The target was the coenzyme Q-binding protein COQ10 START domain-containing protein, or possibly one domain of it.

Target sequence: MNAFQPDTLIRNPQACQVETSVEVAADAAQVWALVGDFGGFNRFIPALERIEMTGEGVRSLRKKFFVDGQNLVVEQLNSRDDQAMHMTWTLIYNTLGIDNLWAAMRVEPLADNRCRATWTIIADHTDAHSPSGFRDFLQGFADEAMGNVQKMFA

Starting minibinder sequence: SEKAERVIEKLEEKVKELLPEADAEALKVILRAALEHNGEGPEELAEGLRRIMEKHPDWFPEELRRETEEAIEELERQ

Predicted structure:
């Protein structure tokens, strides 16, 4: 039996969906080298102290330690296409009260050595969050992260 | 605690024995995360393990589920 099969789709009719899309003043491949690094998100997300990787590629796990010293998250890479500059992942374990989460990162080339980077998160809340409060949290988290990416290449 | 650490080590050995290598490595990461998050308390770890099994029964084939239930009972024993 294979208990940790990559999960390319998690659906919950009540799920919160947020999306952040930014234009970045850099070539798509350069931006993908940053945001497509499954083990490197702490480079643009200051709330993450460090990331420990188990395995490589699809099915690999990242354990993300938060700077607060109290929270951690484990996520599994579901799919990755370096030609399309697209990857997806699923939440496996967390201390933040999130029930389920699926996410995607995508980079799309634009003219004049620019690109568009998009982070999509679909998640449901636990009893610890209201639906609107949880959406605002996720949106703010993704907005700050992708804003940092934009600044790093400005 | 020493008790929580010992129970997790024993469970990790069963995970390694009962699951394919890639699945065993993944579940061991999760078990260690639960131990680290729940700190010193055996009762807290037992509840964490119970929640993991309830949320993800497909990670625990029948023999591993039984082994995990025994680990939970050991953690809850005075």
């Amino acid at each position: 039996m294979n208990a940790f099969q990559p999960d390319t789709l998690i659906r919950n009719p009540q799920a919160c969906q947020v999306e952040t899309s930014v234009e970045v003043a850099a070539d798509a491949a350069q931006v993908w080298a940053l945001v497509g690094d499954f083990g490197g998100f702490n480079r643009f997300i200051p709330a993450l102290e460090r990331i420990e990787m188990t395995g490589e590629g699809v099915r690999s796990l990242r354990k993300k330690f938060f700077v607060d010293g109290q929270n951690l998250v484990v996520e599994q890479l579901n799919s990755r296409d370096d030609q399309a500059m697209h990857m997806t992942w699923t939440l496996i374990y967390n201390t933040l009260g999130i029930d389920n989460l699926w996410a995607a990162m995508r980079v799309e080339p634009l003219a004049d050595n620019r690109c568009r980077a998009t982070w999509t998160i679909i998640a449901d809340h636990t009893d610890a969050h209201s639906p609107s409060g949880f959406r605002d949290f996720l949106q703010g988290f993704a907005d700050e992260a992708m804003g940092n990416v934009q600044k790093m290449f400005a | 605690s020493e008790k929580a650490e010992r129970v997790i080590e024993k469970l990790e050995e069963k995970v390694k024995e009962l699951l394919p290598e890639a699945d065993a490595e993944a579940l061991k990461v999760i078990l260690r995360a639960a131990l680290e998050h729940n700190g010193e308390g055996p009762e807290e770890l037992a509840e964490g393990l119970r929640r993991i099994m309830e949320k993800h029964p497909d990670w625990f084939p029948e023999e591993l589920r039984r082994e995990t239930e025994e680990a939970i009972e050991e953690l809850e024993r005075q």

All structures and effects on binding described here were computed, and none has been tested by experiment.

The first variant, Asp23Phe with Val29Ile, greatly underperformed the starting design in silico. On binder helix 2, Asp23 had formed a salt bridge with target Arg59, hydrogen-bonded to the backbone of target Ala3 and touched target Phe4, while Val29 had rested against target Thr54 and Leu61. The variant could not be placed reliably. Losing the carboxylate was a plausible cause, although the larger residue at position 29 may have contributed.

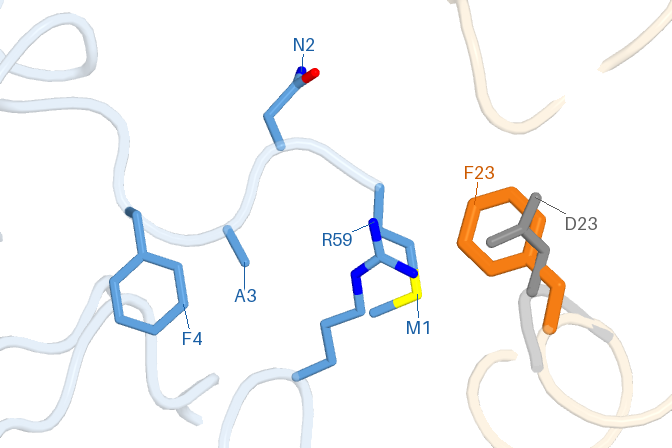
Asp23Phe near target Ala3, Phe4 and Arg59, with the old side chain in gray, the new one in orange and target residues in blue. The close-ups each come from a single predicted structure, whose polar contacts are dashed; only those that persist from model to model count as bonds in the text.

Ala34Tyr with Glu36Trp was much less likely to bind than the start, by the model. Both helix 2 positions had only grazed the target. Binder Tyr34 now met target Tyr93, and Trp36 lay against target Phe65, Gln70, Asn71 and Leu72. Binder Ile52, however, lost contact with target Tyr93, suggesting that the added bulk disturbed existing packing.

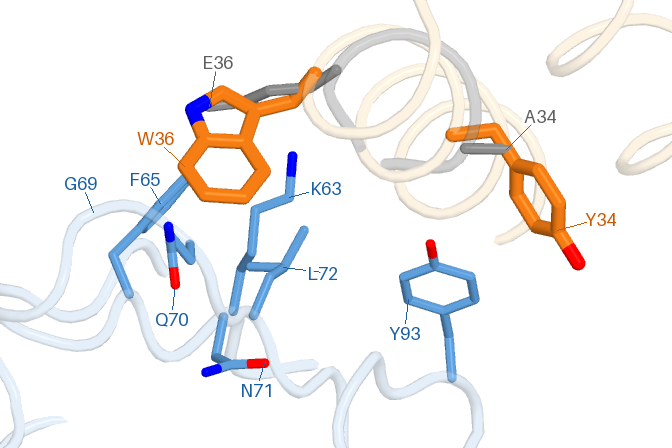
Glu36Trp and Ala34Tyr beside target Phe65, Gln70, Leu72 and Tyr93.

Ala22Tyr, on helix 2, underperformed the start in silico. Where alanine had brushed target Arg59, tyrosine packed against it and hydrogen-bonded to its backbone. Binder Ala34 also gained contact with target Tyr93, but binder Leu27 and Trp59 lost target Phe4 and Ala3, respectively, which may have outweighed the gains.

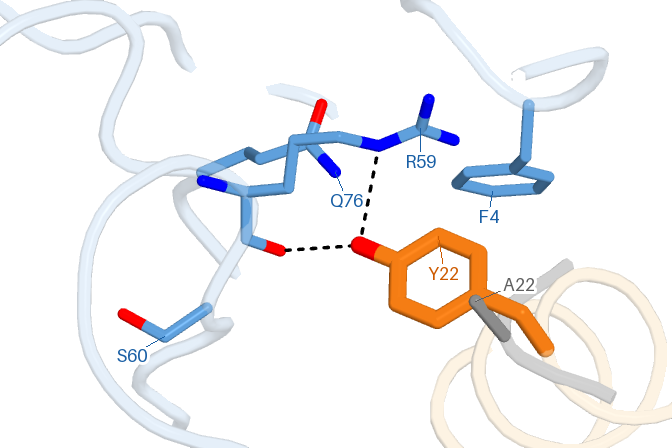
Ala22Tyr near target Phe4, Arg59, Ser60 and Gln76.

Combining Ala33Val with Trp59Lys made predicted binding far less likely than for the start. On helix 2, Val33 reached target Lys63 and Leu72 as well as Tyr93. The binder's loop residue Trp59 had covered target Ala3, Phe4 and Ile92, whereas lysine brought a positive charge close to the likewise positive target Arg59. The binder shifted, and its Asp23, Ala26 and Leu27 all left target Phe4.

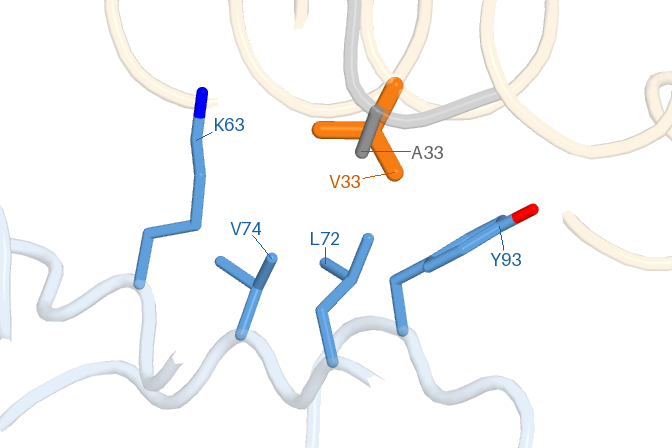
Ala33Val among target Lys63, Leu72, Val74 and Tyr93.

The loop substitutions His56Trp and Asp58Ile together underperformed the start by a wide margin in silico. Binder Trp56 packed against target Leu9 and Ile92 and hydrogen-bonded to the latter's backbone, while Ile58 found no lasting partner. Binder Trp59 lost target Ile92, possibly displaced by the new ring, and binder Asp23 and Leu27 lost target Phe4.

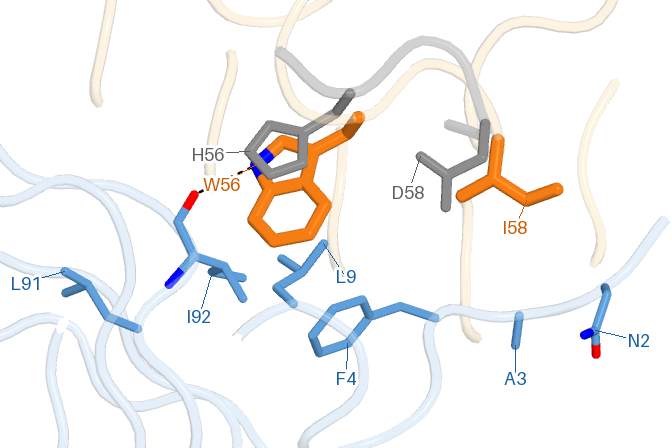
His56Trp and Asp58Ile near target Ala3, Phe4, Leu9 and Ile92.

Ile30Val with Arg32Trp, both on helix 2, outperformed the start in silico and became the current lead. The shorter Val30 kept contact with target Ile92 and Tyr93 and exchanged target Val74 for Phe4, perhaps fitting this hydrophobic patch more comfortably. Trp32, like the arginine before it, only skimmed target Lys63. This variant did not separate the two contributions.

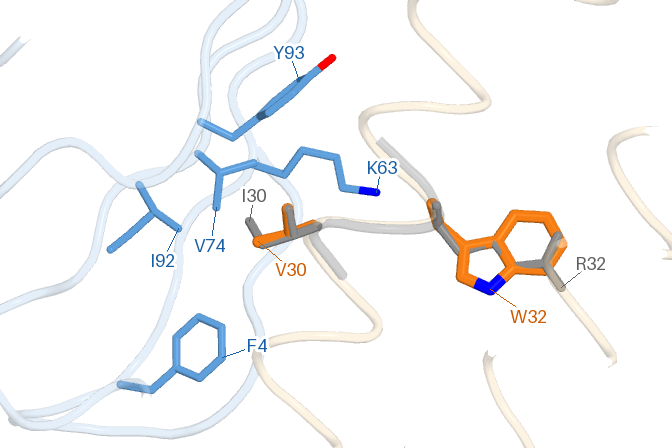
Ile30Val and Arg32Trp with target Phe4, Lys63, Val74, Ile92 and Tyr93.

Adding Lys28Ala gave a design more likely to bind, by the model, and it became the current lead. Neither side chain at this helix 2 position engaged the target steadily, and binder Asp23 lost its packing against target Ala3. The contacts did not explain the gain.

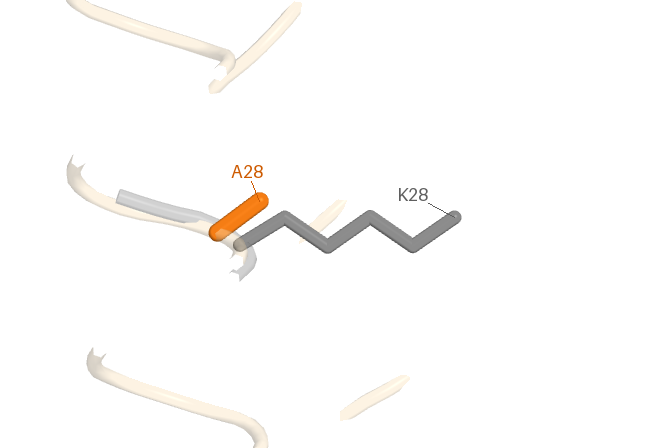
Lys28Ala, with no target residue close enough to be drawn.

Ala33Ile with Glu36Asp fell far below the current lead in silico, and no dependable binding arrangement emerged. Binder Ala33 had sat against target Tyr93, while Glu36 had formed a salt bridge with target Lys63 and touched target Phe65. A branched isoleucine may have crowded the helix, or the shorter aspartate may have fallen short of its partners.

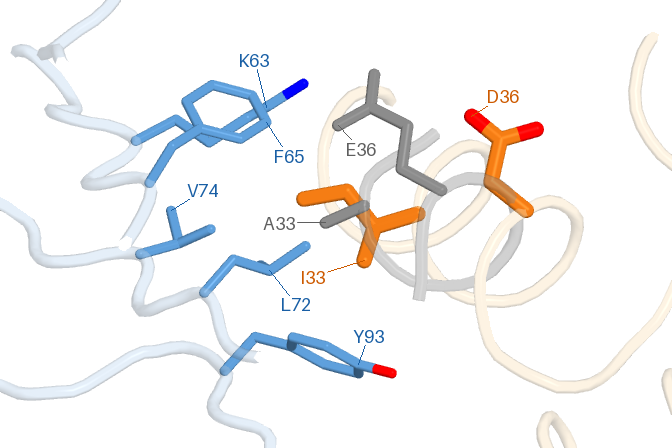
Ala33Ile and Glu36Asp near target Lys63, Phe65, Leu72 and Tyr93.

The model rated Ala26Gly with Lys55Glu much less likely to bind than the current lead and left its position uncertain. Binder Ala26 had nestled against target Phe4 and Leu61. Lys55, on helix 3, had held target Asp99 through a salt bridge and a backbone hydrogen bond. Glycine removes a packing methyl group and tends to destabilize helices, and glutamate would repel aspartate, so either could have been responsible.

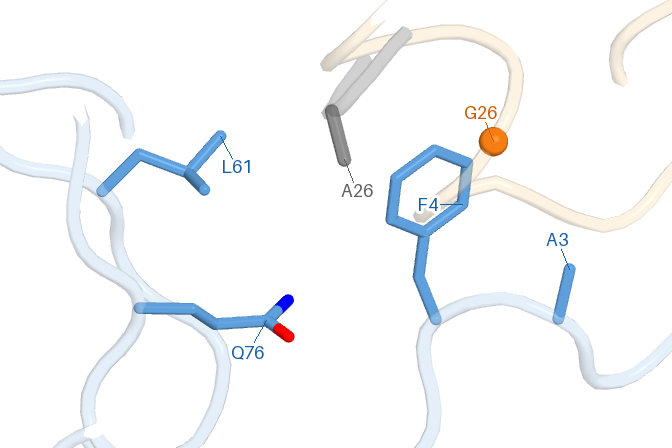
Ala26Gly near target Phe4 and Leu61, with the variant laid onto the earlier design's pose.

His37Phe with Ile52Thr greatly underperformed the current lead in silico. On helix 2, the phenylalanine contacted target Phe65, Gln70 and Leu72 in place of Thr95. On helix 3, the smaller, more polar threonine scarcely reached target Tyr93, against which isoleucine had packed. The new aromatic contacts apparently did not compensate for what was lost.

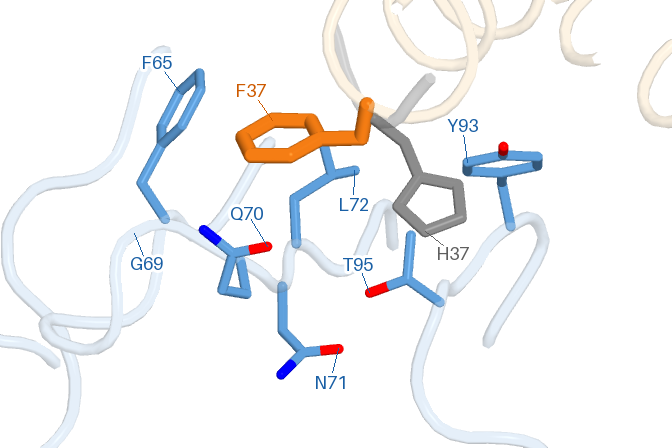
His37Phe beside target Phe65, Gln70, Leu72 and Thr95.

With Leu19Phe and Leu27Lys, predicted binding was far less likely than for the current lead. Loop position 19 had no stable target contact with either residue. On helix 2, the charged Lys27 gave up leucine's hydrophobic contact with target Phe4. Binder Glu36 and Trp59 also lost target Phe65 and Ala3, respectively, although binder His56 gained a hydrogen bond to the backbone of target Ile92.

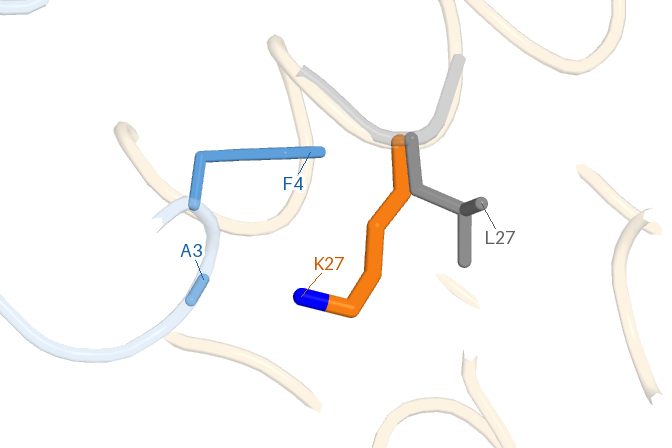
Leu27Lys near target Ala3 and Phe4.

Pro20Met with Asp23Leu underperformed the current lead severely in silico and yielded no trustworthy placement. Leucine could not replace the salt bridge between binder Asp23 and target Arg59. Binder Pro20 had made no persistent target contact, but its rigidity may have helped shape its loop.

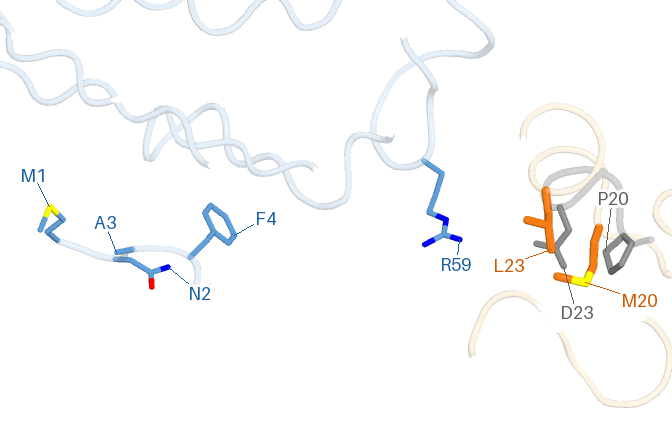
Asp23Leu and Pro20Met with target Ala3, Phe4 and Arg59.

Asp23Tyr with His37Met was less likely to bind than the current lead, by the model. Binder Tyr23 stayed against target Phe4 and hydrogen-bonded to target Gln5, but the salt bridge to target Arg59 was gone. Met37 retained target Thr95 and added target Gln70, Asn71 and Leu72. The broader packing may have been worth less than the charge pair.

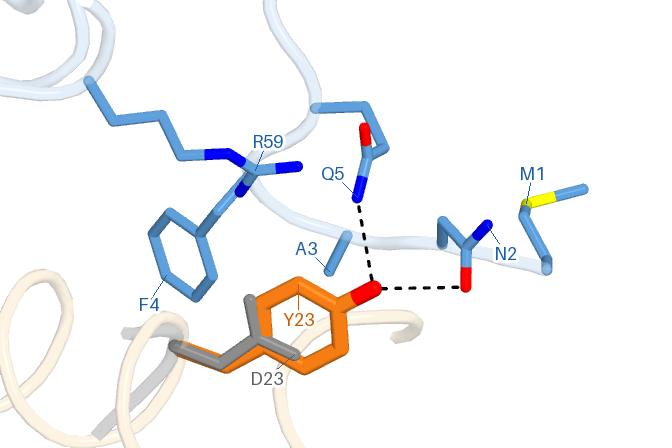
Asp23Tyr near target Phe4, Gln5 and Arg59.

Pairing the reversion Trp32Arg with Trp59Arg left the design far behind the current lead in silico. Binder Arg32 had no steady partner, and the new loop arginine hydrogen-bonded to target Gln76 instead of covering target Ala3, Phe4 and Ile92. Binder His56 engaged target Ile92, but binder Ala26 and Leu27 lost target Phe4, and Glu36 lost target Phe65. The loop tryptophan thus appeared to support the packing of helix 2.

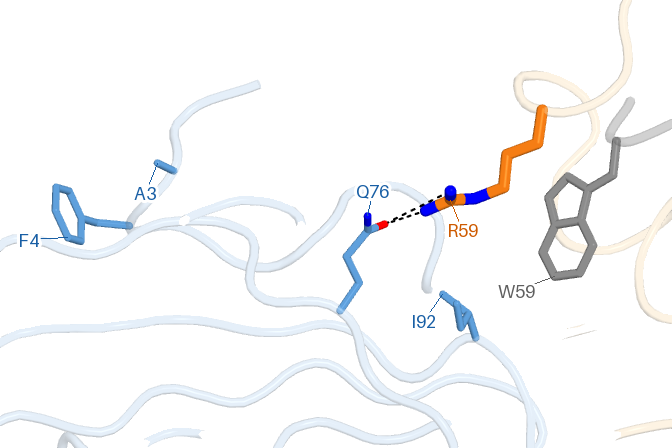
Trp59Arg with target Ala3, Phe4, Gln76 and Ile92.

His37Lys with Gly41Asn outperformed the current lead in silico, and both substitutions were carried forward. Binder Lys37 preserved the packing against target Thr95 and added a hydrogen bond to the backbone of target Gln70, a combination suited to a long aliphatic chain ending in an amine. Asn41, in a binder loop, made no lasting target contact, though an effect on loop shape remained possible.

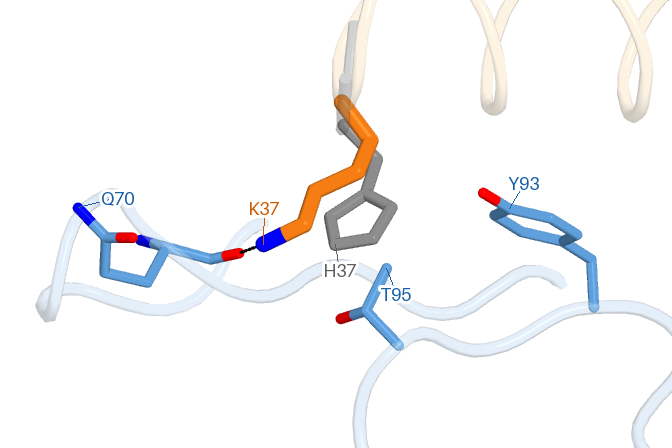
His37Lys near target Gln70, Tyr93 and Thr95.

Ala34His with Trp59Lys was much less likely to bind than this new lead, by the model. Binder His34 added a hydrogen bond to target Tyr93, and its neighbors Ala33 and Lys37 also gained contacts. Binder Lys59, however, found no stable partner, and Asp23, Ala26 and Leu27 again came off target Phe4. Gains at one end of helix 2 seemed unable to offset losses at the other.

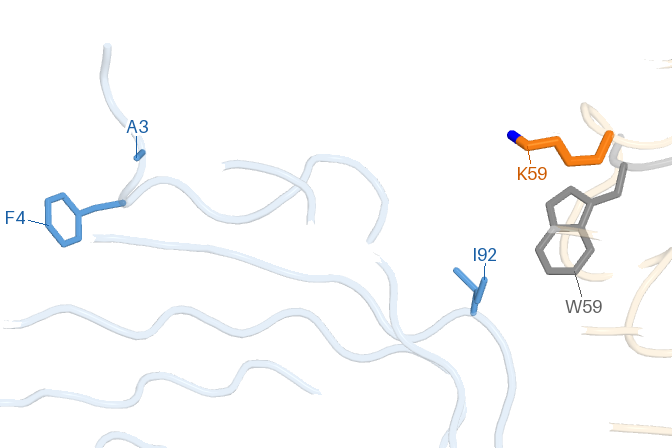
Trp59Lys beside target Ala3, Phe4 and Ile92.

Ala33Gly with Trp59Arg underperformed the current lead in silico. Glycine hardly reached target Tyr93, and the arginine hydrogen-bonded to target Gln76 while approaching the like charge of target Arg59. The binder moved, bringing its Glu21 and Ala22 onto target Thr54 and its Asp23 to target Gln76, while its residues 23, 26 and 27 lost target Phe4.

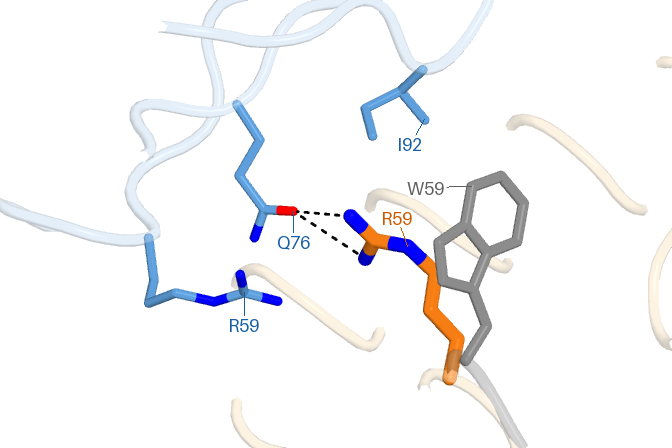
Trp59Arg near target Arg59, Gln76 and Ile92, with the old binder laid onto the new pose.

Val30Ile with Lys37Met made modeled binding less likely than for the current lead. The restored isoleucine touched target Phe4 in addition to Ile92 and Tyr93. Methionine packed against target Asn71, Leu72 and Thr95 but could not donate lysine's hydrogen bond to the Gln70 backbone. That loss, the extra bulk at position 30, or both may have mattered.

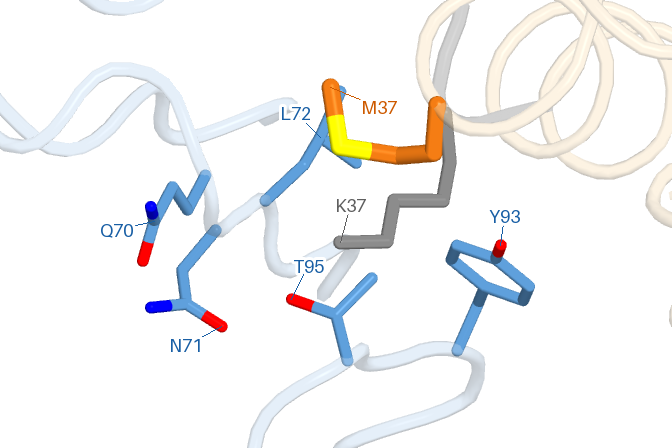
Lys37Met with target Gln70, Asn71, Leu72 and Thr95.

Val30Ala alone greatly underperformed the current lead in silico. Alanine only grazed target Ile92 and Tyr93, and binder Asp23, Ala26 and Leu27 lost target Phe4, although binder His56 gained contact with target Ile92. Valine's methyl groups probably filled space needed to seat the helix.

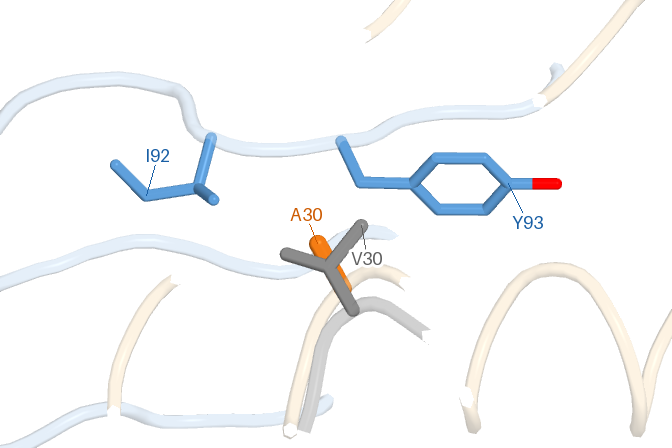
Val30Ala beside target Ile92 and Tyr93.

The best design overall carried Lys28Ala, Ile30Val, Arg32Trp, His37Lys and Gly41Asn. It far outperformed the starting design in silico, and its interface was predicted with confidence.

Final sequence: SEKAERVIEKLEEKVKELLPEADAEALAVVLWAALEKNGENPEELAEGLRRIMEKHPDWFPEELRRETEEAIEELERQ

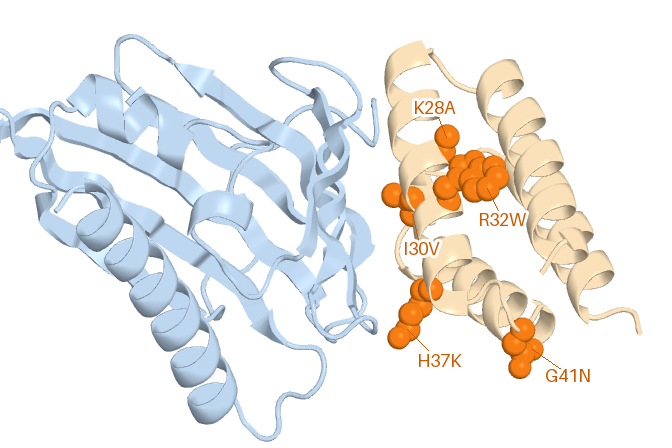
The final complex, with the target in pale blue, the binder in pale orange and side chains that differ from the start as orange spheres.

Taken together, the predictions favored a helix presenting compact hydrophobic side chains to target Phe4, Leu61, Val74, Ile92 and Tyr93. Binder Ala26, Leu27, Val29, Val30, Ala33 and Ala34 formed this face, supported by Ile52 against target Tyr93 and Trp59 over target Ala3, Phe4 and Ile92. The clearest evidence on this face concerned position 30, where valine was strongly preferred to alanine. Most other preferences were inferred from paired substitutions and were less certain.

Around this core, the model favored complementary polar residues: an acid at binder position 23 for target Arg59, a lysine at 55 for target Asp99, and a lysine at 37 reaching target Thr95 and the Gln70 backbone. Binder Glu36 added packing against target Phe65 and Leu72.

The predictions disfavored variants that put a positive charge at binder position 27 or 59, removed the acid at 23, reversed the charge at 55, introduced glycine at 26 or 33, or added bulk at 22, 33, 34, 36 or 56. New peripheral contacts repeatedly failed to compensate when helix 2 lost its packing around target Phe4.